Client: A lone tryptophan sits in a helix at this site on holo-[acyl-carrier-protein] synthase from Limosilactobacillus reuteri. The target sequence is: MIKGIGIDITEIERVKKAATAHSQFIQHVLTPTELEQYSQFSGQRSVEYLAGRWSLKESFAKAYGTGIGANLGFHDIEIIDNQYGAPIVTKSPYNGNAHASVSHTATLVMTEVILESENK

The starting nanobody is: QLQLVESGGGLVQAGGSLRLSCTASGFPVLMGWFRQGPGKEREFVASIFVNNGITYYADSVKGRFTISRDNAKNTLYLQMNSLKSEDTAVYYCAAMAPGNRDPDNIYNYWGKGTRVTVSS

Modelled complex:
């Protein structure tokens, strides 16, 4: 049973500007494990990864129904690319299955998170 | 709506200590301290995530300043030790409200500031 759906569209340049203007931004958004993956990218690929994770966490928060707030912070959600580059939710407060997808153009990232119950 | 009220500023001798407080009227996701010295741009000092207590510090204050939060009182603190003349500034409490989706304006609520003067 689907318990929540969240979608987000983010301008990649807005995330790039935030990361450039505020040295703490990257560490505020990314978990230590995500930061390890991020550090393996450079240039545009690193910005796309960061924007993707910002947008994925917004999509998760919408699917979860609380938004980012007292019960759901950026570091409560961890999403790691597997060996095929697919985003896998590896940590979250949701007690069930969480599915994530990312797509982007040169300028936009689009993400979706679907939360479903553990029992079907 | 989130409102922030700072207190605890004042005049202190170099090498001394001071504790700033910031009382919030809502439930912020992320809180921090910024400062603006004479003729300088506003700069990041320290931040703390409300839900898990993870902290970040600017290099210039690491080991001297400690950010903390009393969740019961909804109050943010900045303990400033080993103060230097360079620490003279107006200190601002800042926060990310729940539901903030602006990556380029993560700290979207600001206090009016409290003045700290460090005399040599």
């Amino acid at each position: 049973m689907i318990k929540g759906i969240g979608i987000d569209i983010t301008e990649i340049e807005r995330v790039k500007k935030a990361a450039t203007a505020h040295s703490q931004f990257i560490q505020h958004v990314l978990t230590p494990t995500e930061l390890e993956q991020y550090s393996q990218f450079s240039g545009q690929r690193s910005v796309e990864y960061l924007a993707g994770r910002w947008s994925l966490k917004e999509s998760f928060a919408k699917a979860y129904g609380t938004g980012i707030g007292a019960n759901l912070g950026f570091h409560d959600i961890e999403i790691i690319d597997n060996q095929y580059g697919a985003p896998i939710v590896t940590k979250s407060p949701y007690n069930g299955n969480a599915h994530a997808s990312v797509s982007h153009t040169a300028t936009l990232v689009m993400t979706e998170v679907i939360l479903e119950s553990e029992n079907k | 709506q989130l409102q922030l009220v700072e207190s605890g500023g004042g005049l202190v001798q170099a090498g001394g200590s001071l504790r700033l407080s910031c009382t919030a009227s809502g439930f912020p996701v992320l809180m921090g301290w910024f400062r603006q010295g004479p003729g300088k741009e506003r700069e990041f000092v320290a931040s703390i995530f409300v839900n898990n207590g993870i902290t970040y510090y600017a290099d210039s204050v690491k080991g001297r300043f400690t950010i903390s939060r009393d969740n019961a009182k909804n109050t943010l603190y900045l303990q400033m030790n080993s103060l230097k003349s360079e620490d003279t500034a107006v200190y601002y409490c800042a926060a990310m409200a729940p539901g903030n989706r602006d990556p380029d304006n993560i700290y979207n609520y600001w206090g009016k500031g409290t003045r700290v003067t460090v005399s040599s």

Consultant: That is target W54. Numbering runs sequentially along each chain, without an antibody scheme, and every mutation is in the binder. All the structures and binding effects we discuss are predicted by computer, and none is measured. The starting nanobody has no reliable placement on the target.

Client: Rank Y107F against the start: which binds more strongly?

Consultant: The mutant is predicted to be stronger and becomes the current lead. Position 107 is in CDR3, the third binding loop, and the new phenylalanine rests against target H28. Dropping the hydroxyl may make the ring easier to bury, though there is no dependable picture of the tyrosine for comparison.

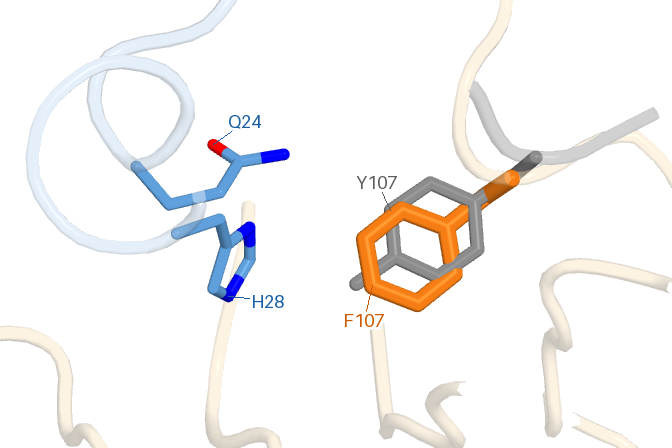
Y107F is shown with the old side chain gray, the new one orange, and target Q24 and H28 blue. Here and below, any dashes link polar atoms that lie close in one sampled model; the text goes by what most predictions agree on, which may be fewer bonds.

Client: Does R101Y with P103L compromise recognition of the target?

Consultant: Yes, predicted recognition is badly compromised. In the current lead's CDR3, R101 forms salt bridges with target D8 and E58, despite the like charge of target K62 nearby. Binder P103 nestles against target R14, V15, F25 and W54. The mutant has no convincing placement, and this pair alone cannot tell us which mutation is responsible.

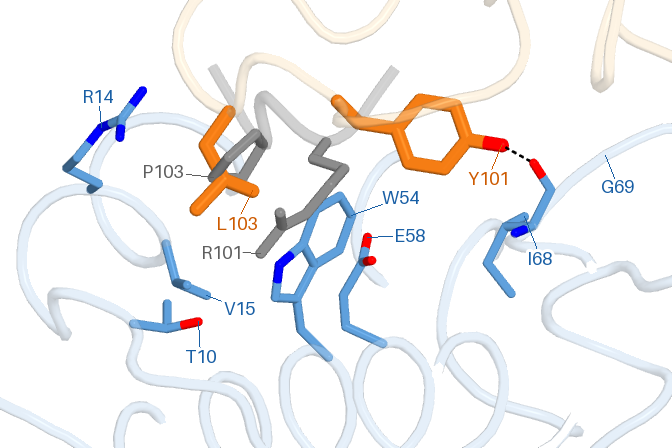
R101Y and P103L are shown with target residues including R14, W54, E58 and I68.

Client: Does P103L alone cost us anything in binding?

Consultant: Yes, much of the predicted binding is lost, along with any reliable placement. Proline offers a compact ring to the patch around target F25 and W54 while restricting its own backbone. Leucine is also hydrophobic, so shape or loop stiffness probably matters here.

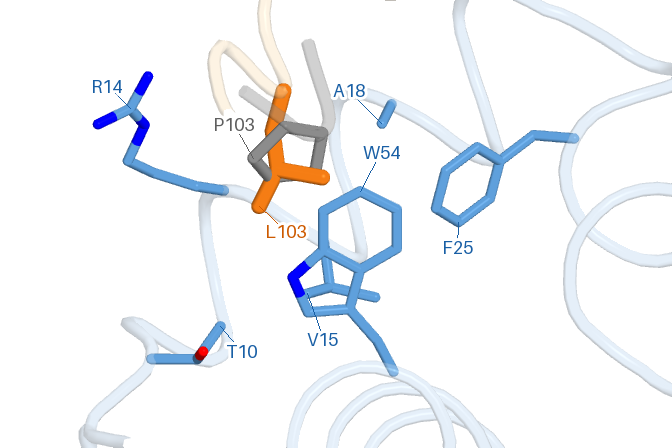
P103L is shown with target T10, R14, V15, A18, F25 and W54.

Client: Would M31W with D102S tighten or loosen the grip?

Consultant: Neither, the prediction suggests, so the current lead stays. Binder position 31, at the end of CDR1, makes no consistent contact as either residue. In CDR3, serine trades the salt bridge to target R14 for a faint touch on R14 and W54, while binder I106 leaves W54. That bridge seems dispensable, at least in this pairing.

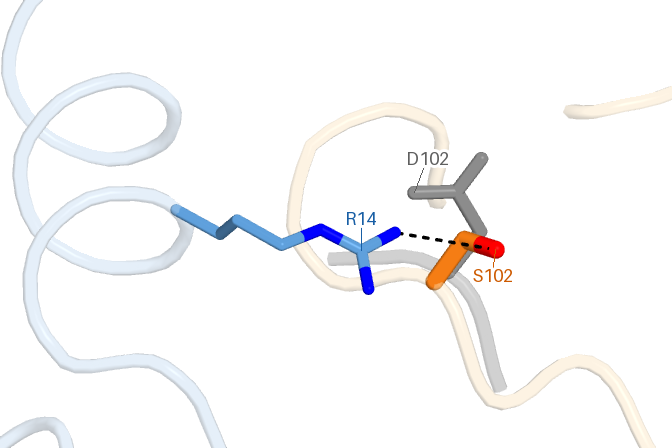
D102S is shown beside target R14.

Client: Does R101Y alone weaken the interaction?

Consultant: Yes, the modelled interaction weakens sharply, and the binder's position becomes uncertain. Tyrosine lacks the positive charge that pairs with target D8 and E58, and its stiff ring may fit poorly where a flexible arginine lies. Either half of the earlier R101Y and P103L pair is therefore damaging by itself.

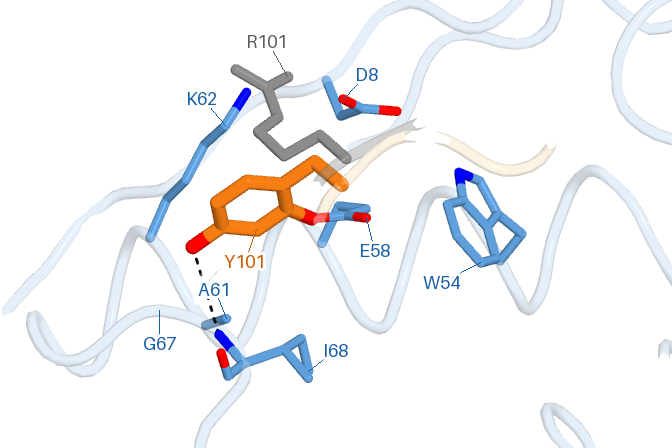
R101Y is shown with target residues including D8, W54, E58 and K62.

Client: How does P98K rank against the current lead?

Consultant: The current lead is predicted to bind far more strongly. Its CDR3 residue P98 only grazes target I68 and G69, yet the lysine mutant has no trustworthy placement. Such faint contacts do not explain so large a loss.

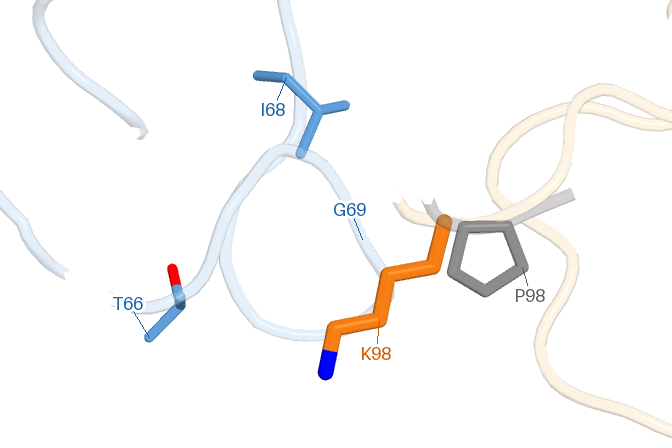
P98K is shown with target T66, I68 and G69.

Client: Do S47N and Y56T together compromise recognition?

Consultant: Yes, severely, according to the prediction, and no clear binding arrangement remains. These positions flank CDR2. Binder S47 hydrogen-bonds to target H28, while Y56 lies against target Q27, H28 and H75, with hydrogen bonds to the Q27 backbone and to H75. Threonine probably cannot span that surface, and asparagine may crowd the histidine, but their effects cannot be separated.

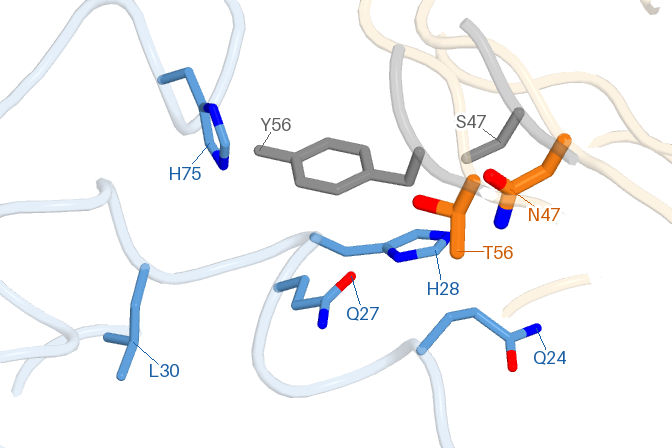
S47N and Y56T are shown with target Q24, Q27, H28, L30 and H75.

Client: Is there a binding cost to V29T with N100R?

Consultant: No, predicted binding gains greatly, and this mutant becomes the current lead, retaining Y107F. In CDR1, valine touches target I68 and G69. The similarly sized threonine hydrogen-bonds to the G69 backbone and rests against A70 and N71, a plausible match of polar side chain to open loop. In CDR3, N100 brushes target E58, whereas arginine finds no consistent partner.

Elsewhere, binder N52 gains a hydrogen bond to target H75, I54 meets target P32, and M96 meets target I68. Binder G99 loses its backbone hydrogen bond to I68, and R101 no longer presses against target E58 or lies near the like-charged K62. Either mutation could drive this rearrangement, so neither gets sole credit.

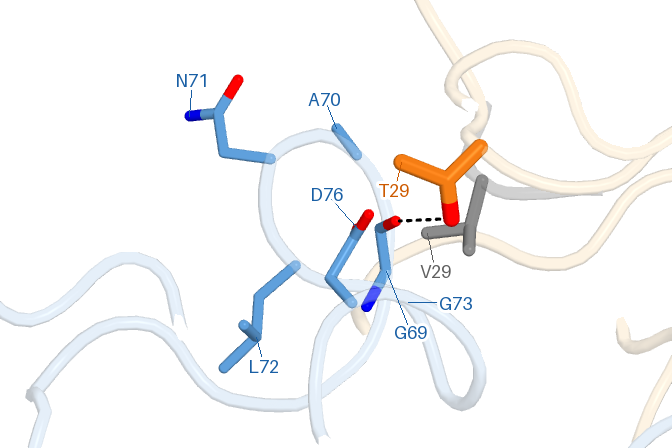
V29T is shown with target residues including G69, A70 and N71, with the old binder overlaid on the new pose.

Client: Would F49T with A97L tighten or loosen the hold on the target?

Consultant: Loosen it considerably, by prediction. In CDR2, F49 lies against target H28 and H75, but threonine reaches only H75, and binder N52 loses its hydrogen bond there. In CDR3, leucine makes firmer contact with target A70, which alanine only skims. The missing aromatic ring is a plausible cause, although leucine may contribute.

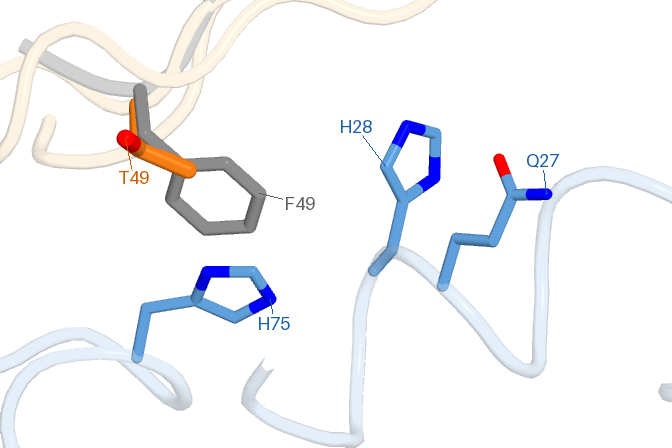
F49T is shown with target Q27, H28 and H75.

Client: Does Y56S with R101Y weaken the interaction?

Consultant: Yes, the computed interaction is far weaker, and the binder sits differently. In the current lead, Y56 covers target Q27, H28 and H75, while R101 now lies along target W54 and I68 and hydrogen-bonds to the I68 backbone. In the mutant, S56 instead touches target S23 and bonds to its backbone, and Y101 lands on target P32. These contacts apparently make poor substitutes.

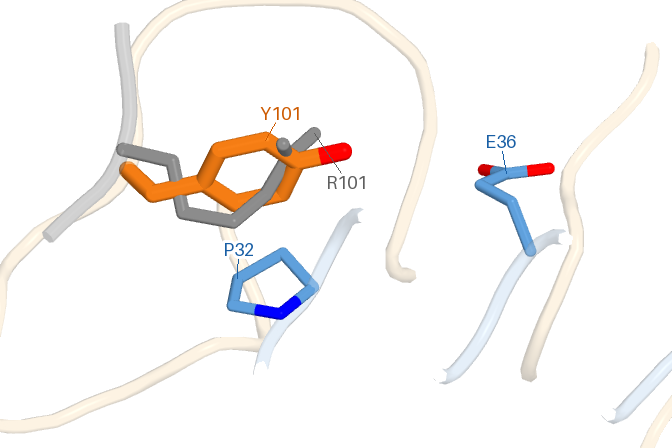
R101Y is shown with target P32 and E36, with the old binder overlaid on the new pose.

Client: Which binds more strongly, F49G or the current lead?

Consultant: The current lead, by a wide predicted margin. Glycine has no side chain to offer target H28 and H75, and both contacts vanish. Binder Y56 gains a hydrogen bond to the target Q27 backbone, and T29 gains some loop contacts, without making up the difference. This single mutation supports the idea that the histidines favor a ring at binder position 49, though glycine may also loosen CDR2.

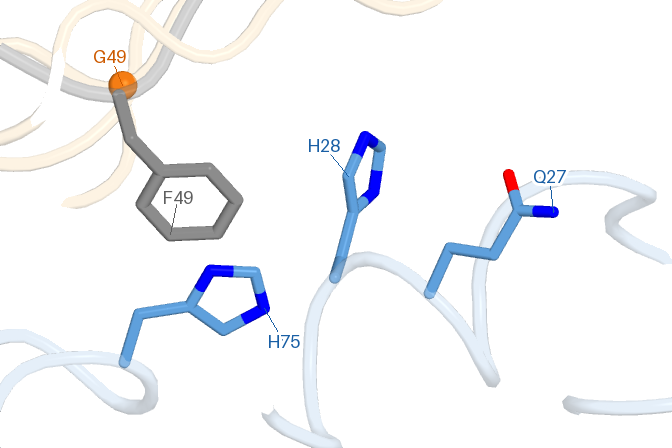
F49G is shown with target Q27, H28 and H75.

Client: Does T29I compromise recognition?

Consultant: Yes, recognition is expected to suffer greatly. Isoleucine touches target G69 and A70 but has no hydroxyl for the backbone hydrogen bond. Binder N52, M96 and R101 also lose their respective contacts with target H75, I68 and W54, although binder D104 gains a salt bridge to target R14. Together with the earlier valine, this suggests that position 29 does best with a small hydrogen-bonding side chain.

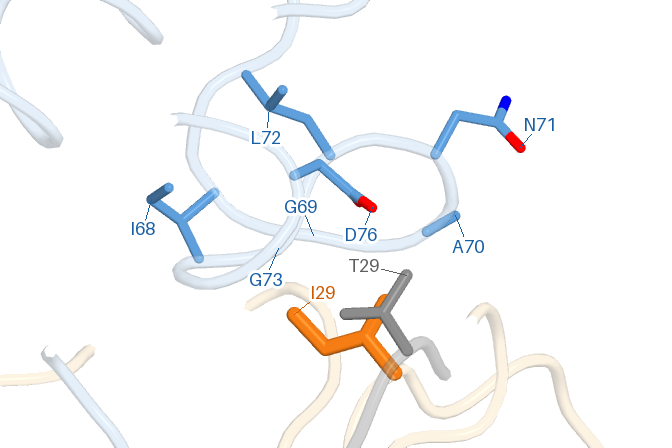
T29I is shown with the target loop from I68 to G73 and with D76.

Client: Do I54F and F107S together cost us any binding?

Consultant: Yes, the predicted loss is large, leaving no dependable placement. Binder I54, in CDR2, normally leans on target P32, and F107 on target H28. Serine removes the ring at 107, while phenylalanine may be too bulky at 54. Either or both could account for the result.

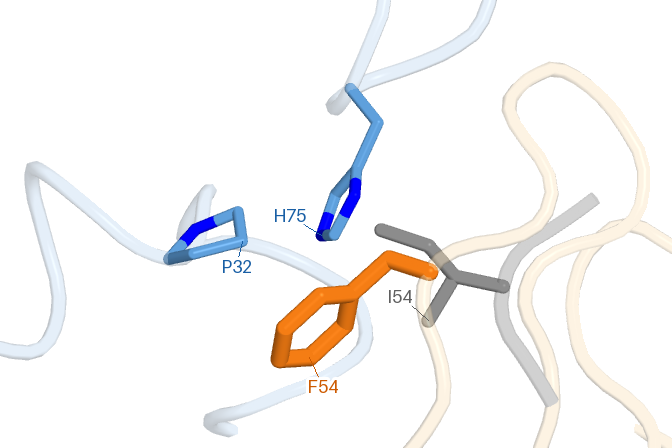
I54F is shown with target P32 and H75.

Client: Would I54T tighten or loosen the grip?

Consultant: Loosen it in the model, plainly though less drastically. Threonine gives up isoleucine's contact with target P32, and the hydrogen bond from binder N52 to target H75 also goes. The nonpolar proline ring probably suits the longer, more hydrophobic isoleucine.

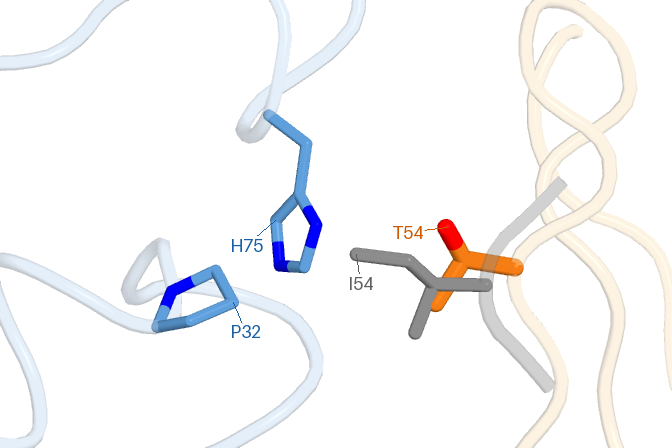
I54T is shown with target P32 and H75.

Client: Does P98R weaken the interaction?

Consultant: No, the predicted interaction is essentially unaffected, and the current lead stays. Proline rests on target G69 and A70, whereas arginine reaches target T66 and hydrogen-bonds to its backbone, perhaps an even trade. Lysine fares badly here, but in an earlier lead, so we cannot say whether the side chain or its surroundings make the difference. A simple ban on positive charge does not fit.

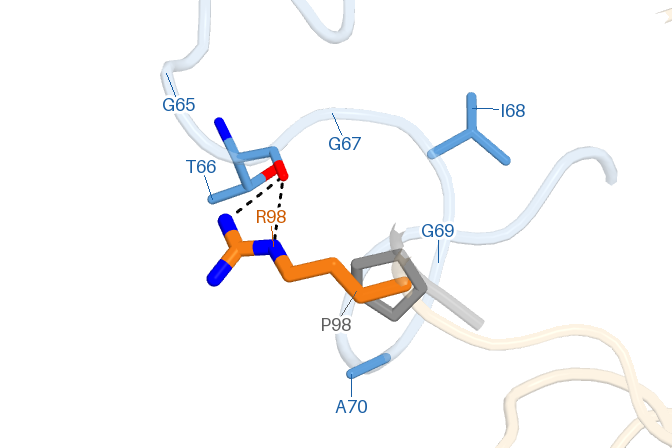
P98R is shown with target residues G65 through A70.

Client: Rank L30D with P103A against the current lead.

Consultant: The current lead is computed to bind much more strongly. In CDR1, L30 sits against target H28, while aspartate merely brushes target F74. Alanine at 103 keeps target F25 and W54 but loses R14 and V15. Binder M96 and D102 also stop packing against target I68 and R14, respectively. Both mutations remove nonpolar surface, a likely reason, though their shares are unknown.

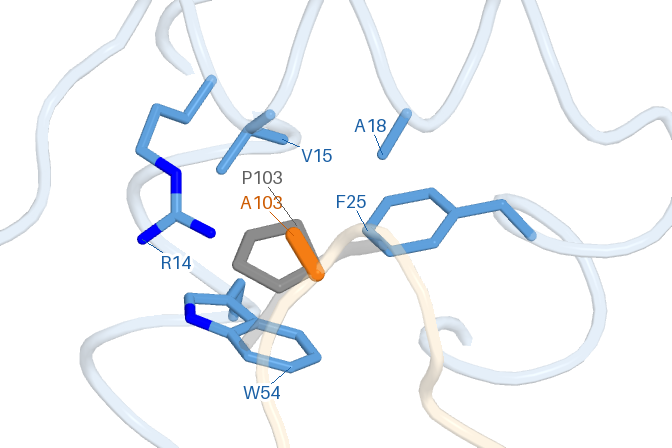
P103A is shown with target R14, V15, A18, F25 and W54.

Client: Does S47T with F49T compromise recognition?

Consultant: Yes, modelled recognition falls steeply. Threonine at 47 preserves serine's hydrogen bond and packing with target H28, but threonine at 49 loses H28 and scarcely reaches target H75. Binder F44 also leaves H28, and T29 shifts along the target loop, losing its bond to G69. The other mutants at 49 make the lost ring the likelier cause, without clearing S47T.

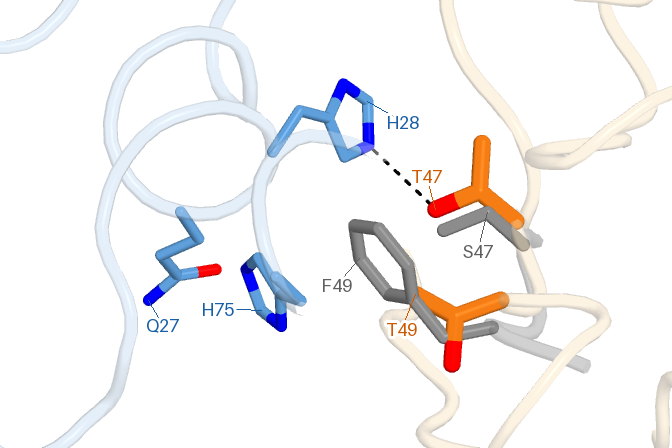
S47T and F49T are shown with target Q27, H28 and H75.

Client: Which design comes out best overall?

Consultant: The one carrying V29T, N100R and Y107F. It is predicted to bind far better than the start, with a confidently modelled interface. Its sequence is: QLQLVESGGGLVQAGGSLRLSCTASGFPTLMGWFRQGPGKEREFVASIFVNNGITYYADSVKGRFTISRDNAKNTLYLQMNSLKSEDTAVYYCAAMAPGRRDPDNIFNYWGKGTRVTVSS

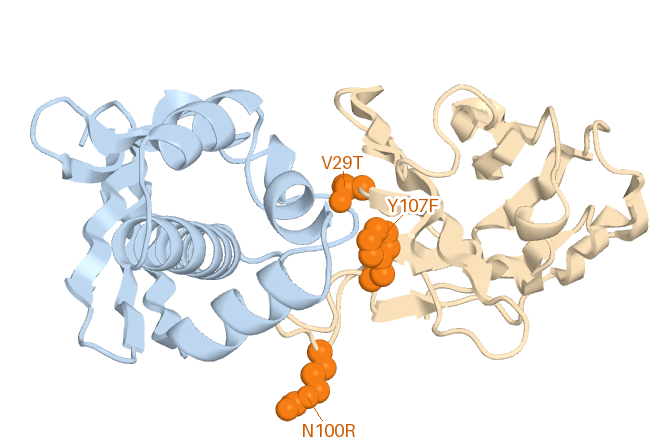
The final complex is shown with the target pale blue, the binder pale orange, and side chains that differ from the start as orange spheres.

Client: What does this target want from a binder?

Consultant: The predictions favor close packing around target H28 and H75. Binder F49 and Y56 lay aromatic rings against both, while L30, F44 and F107 further surround H28, with phenylalanine preferred to tyrosine at 107. Small polar side chains add hydrogen bonds: binder S47 to target H28, N52 to H75, N51 to D76, and T29 to the G69 backbone.

Around target F25, W54 and I68, they favor a compact proline at binder 103, a long arginine at 101, and hydrophobic M96 and I106. Binder I54 supplies a nonpolar partner for target P32. The roles of binder F44, N51, N52, M96 and I106 rest on modelled contacts alone.

The predictions argue against removing the ring at 49, putting tyrosine at 101 or leucine at 103, and swapping in isoleucine at 29 or threonine at 54. Binder positions 31 and 102 look more tolerant, while 98 needs judging case by case.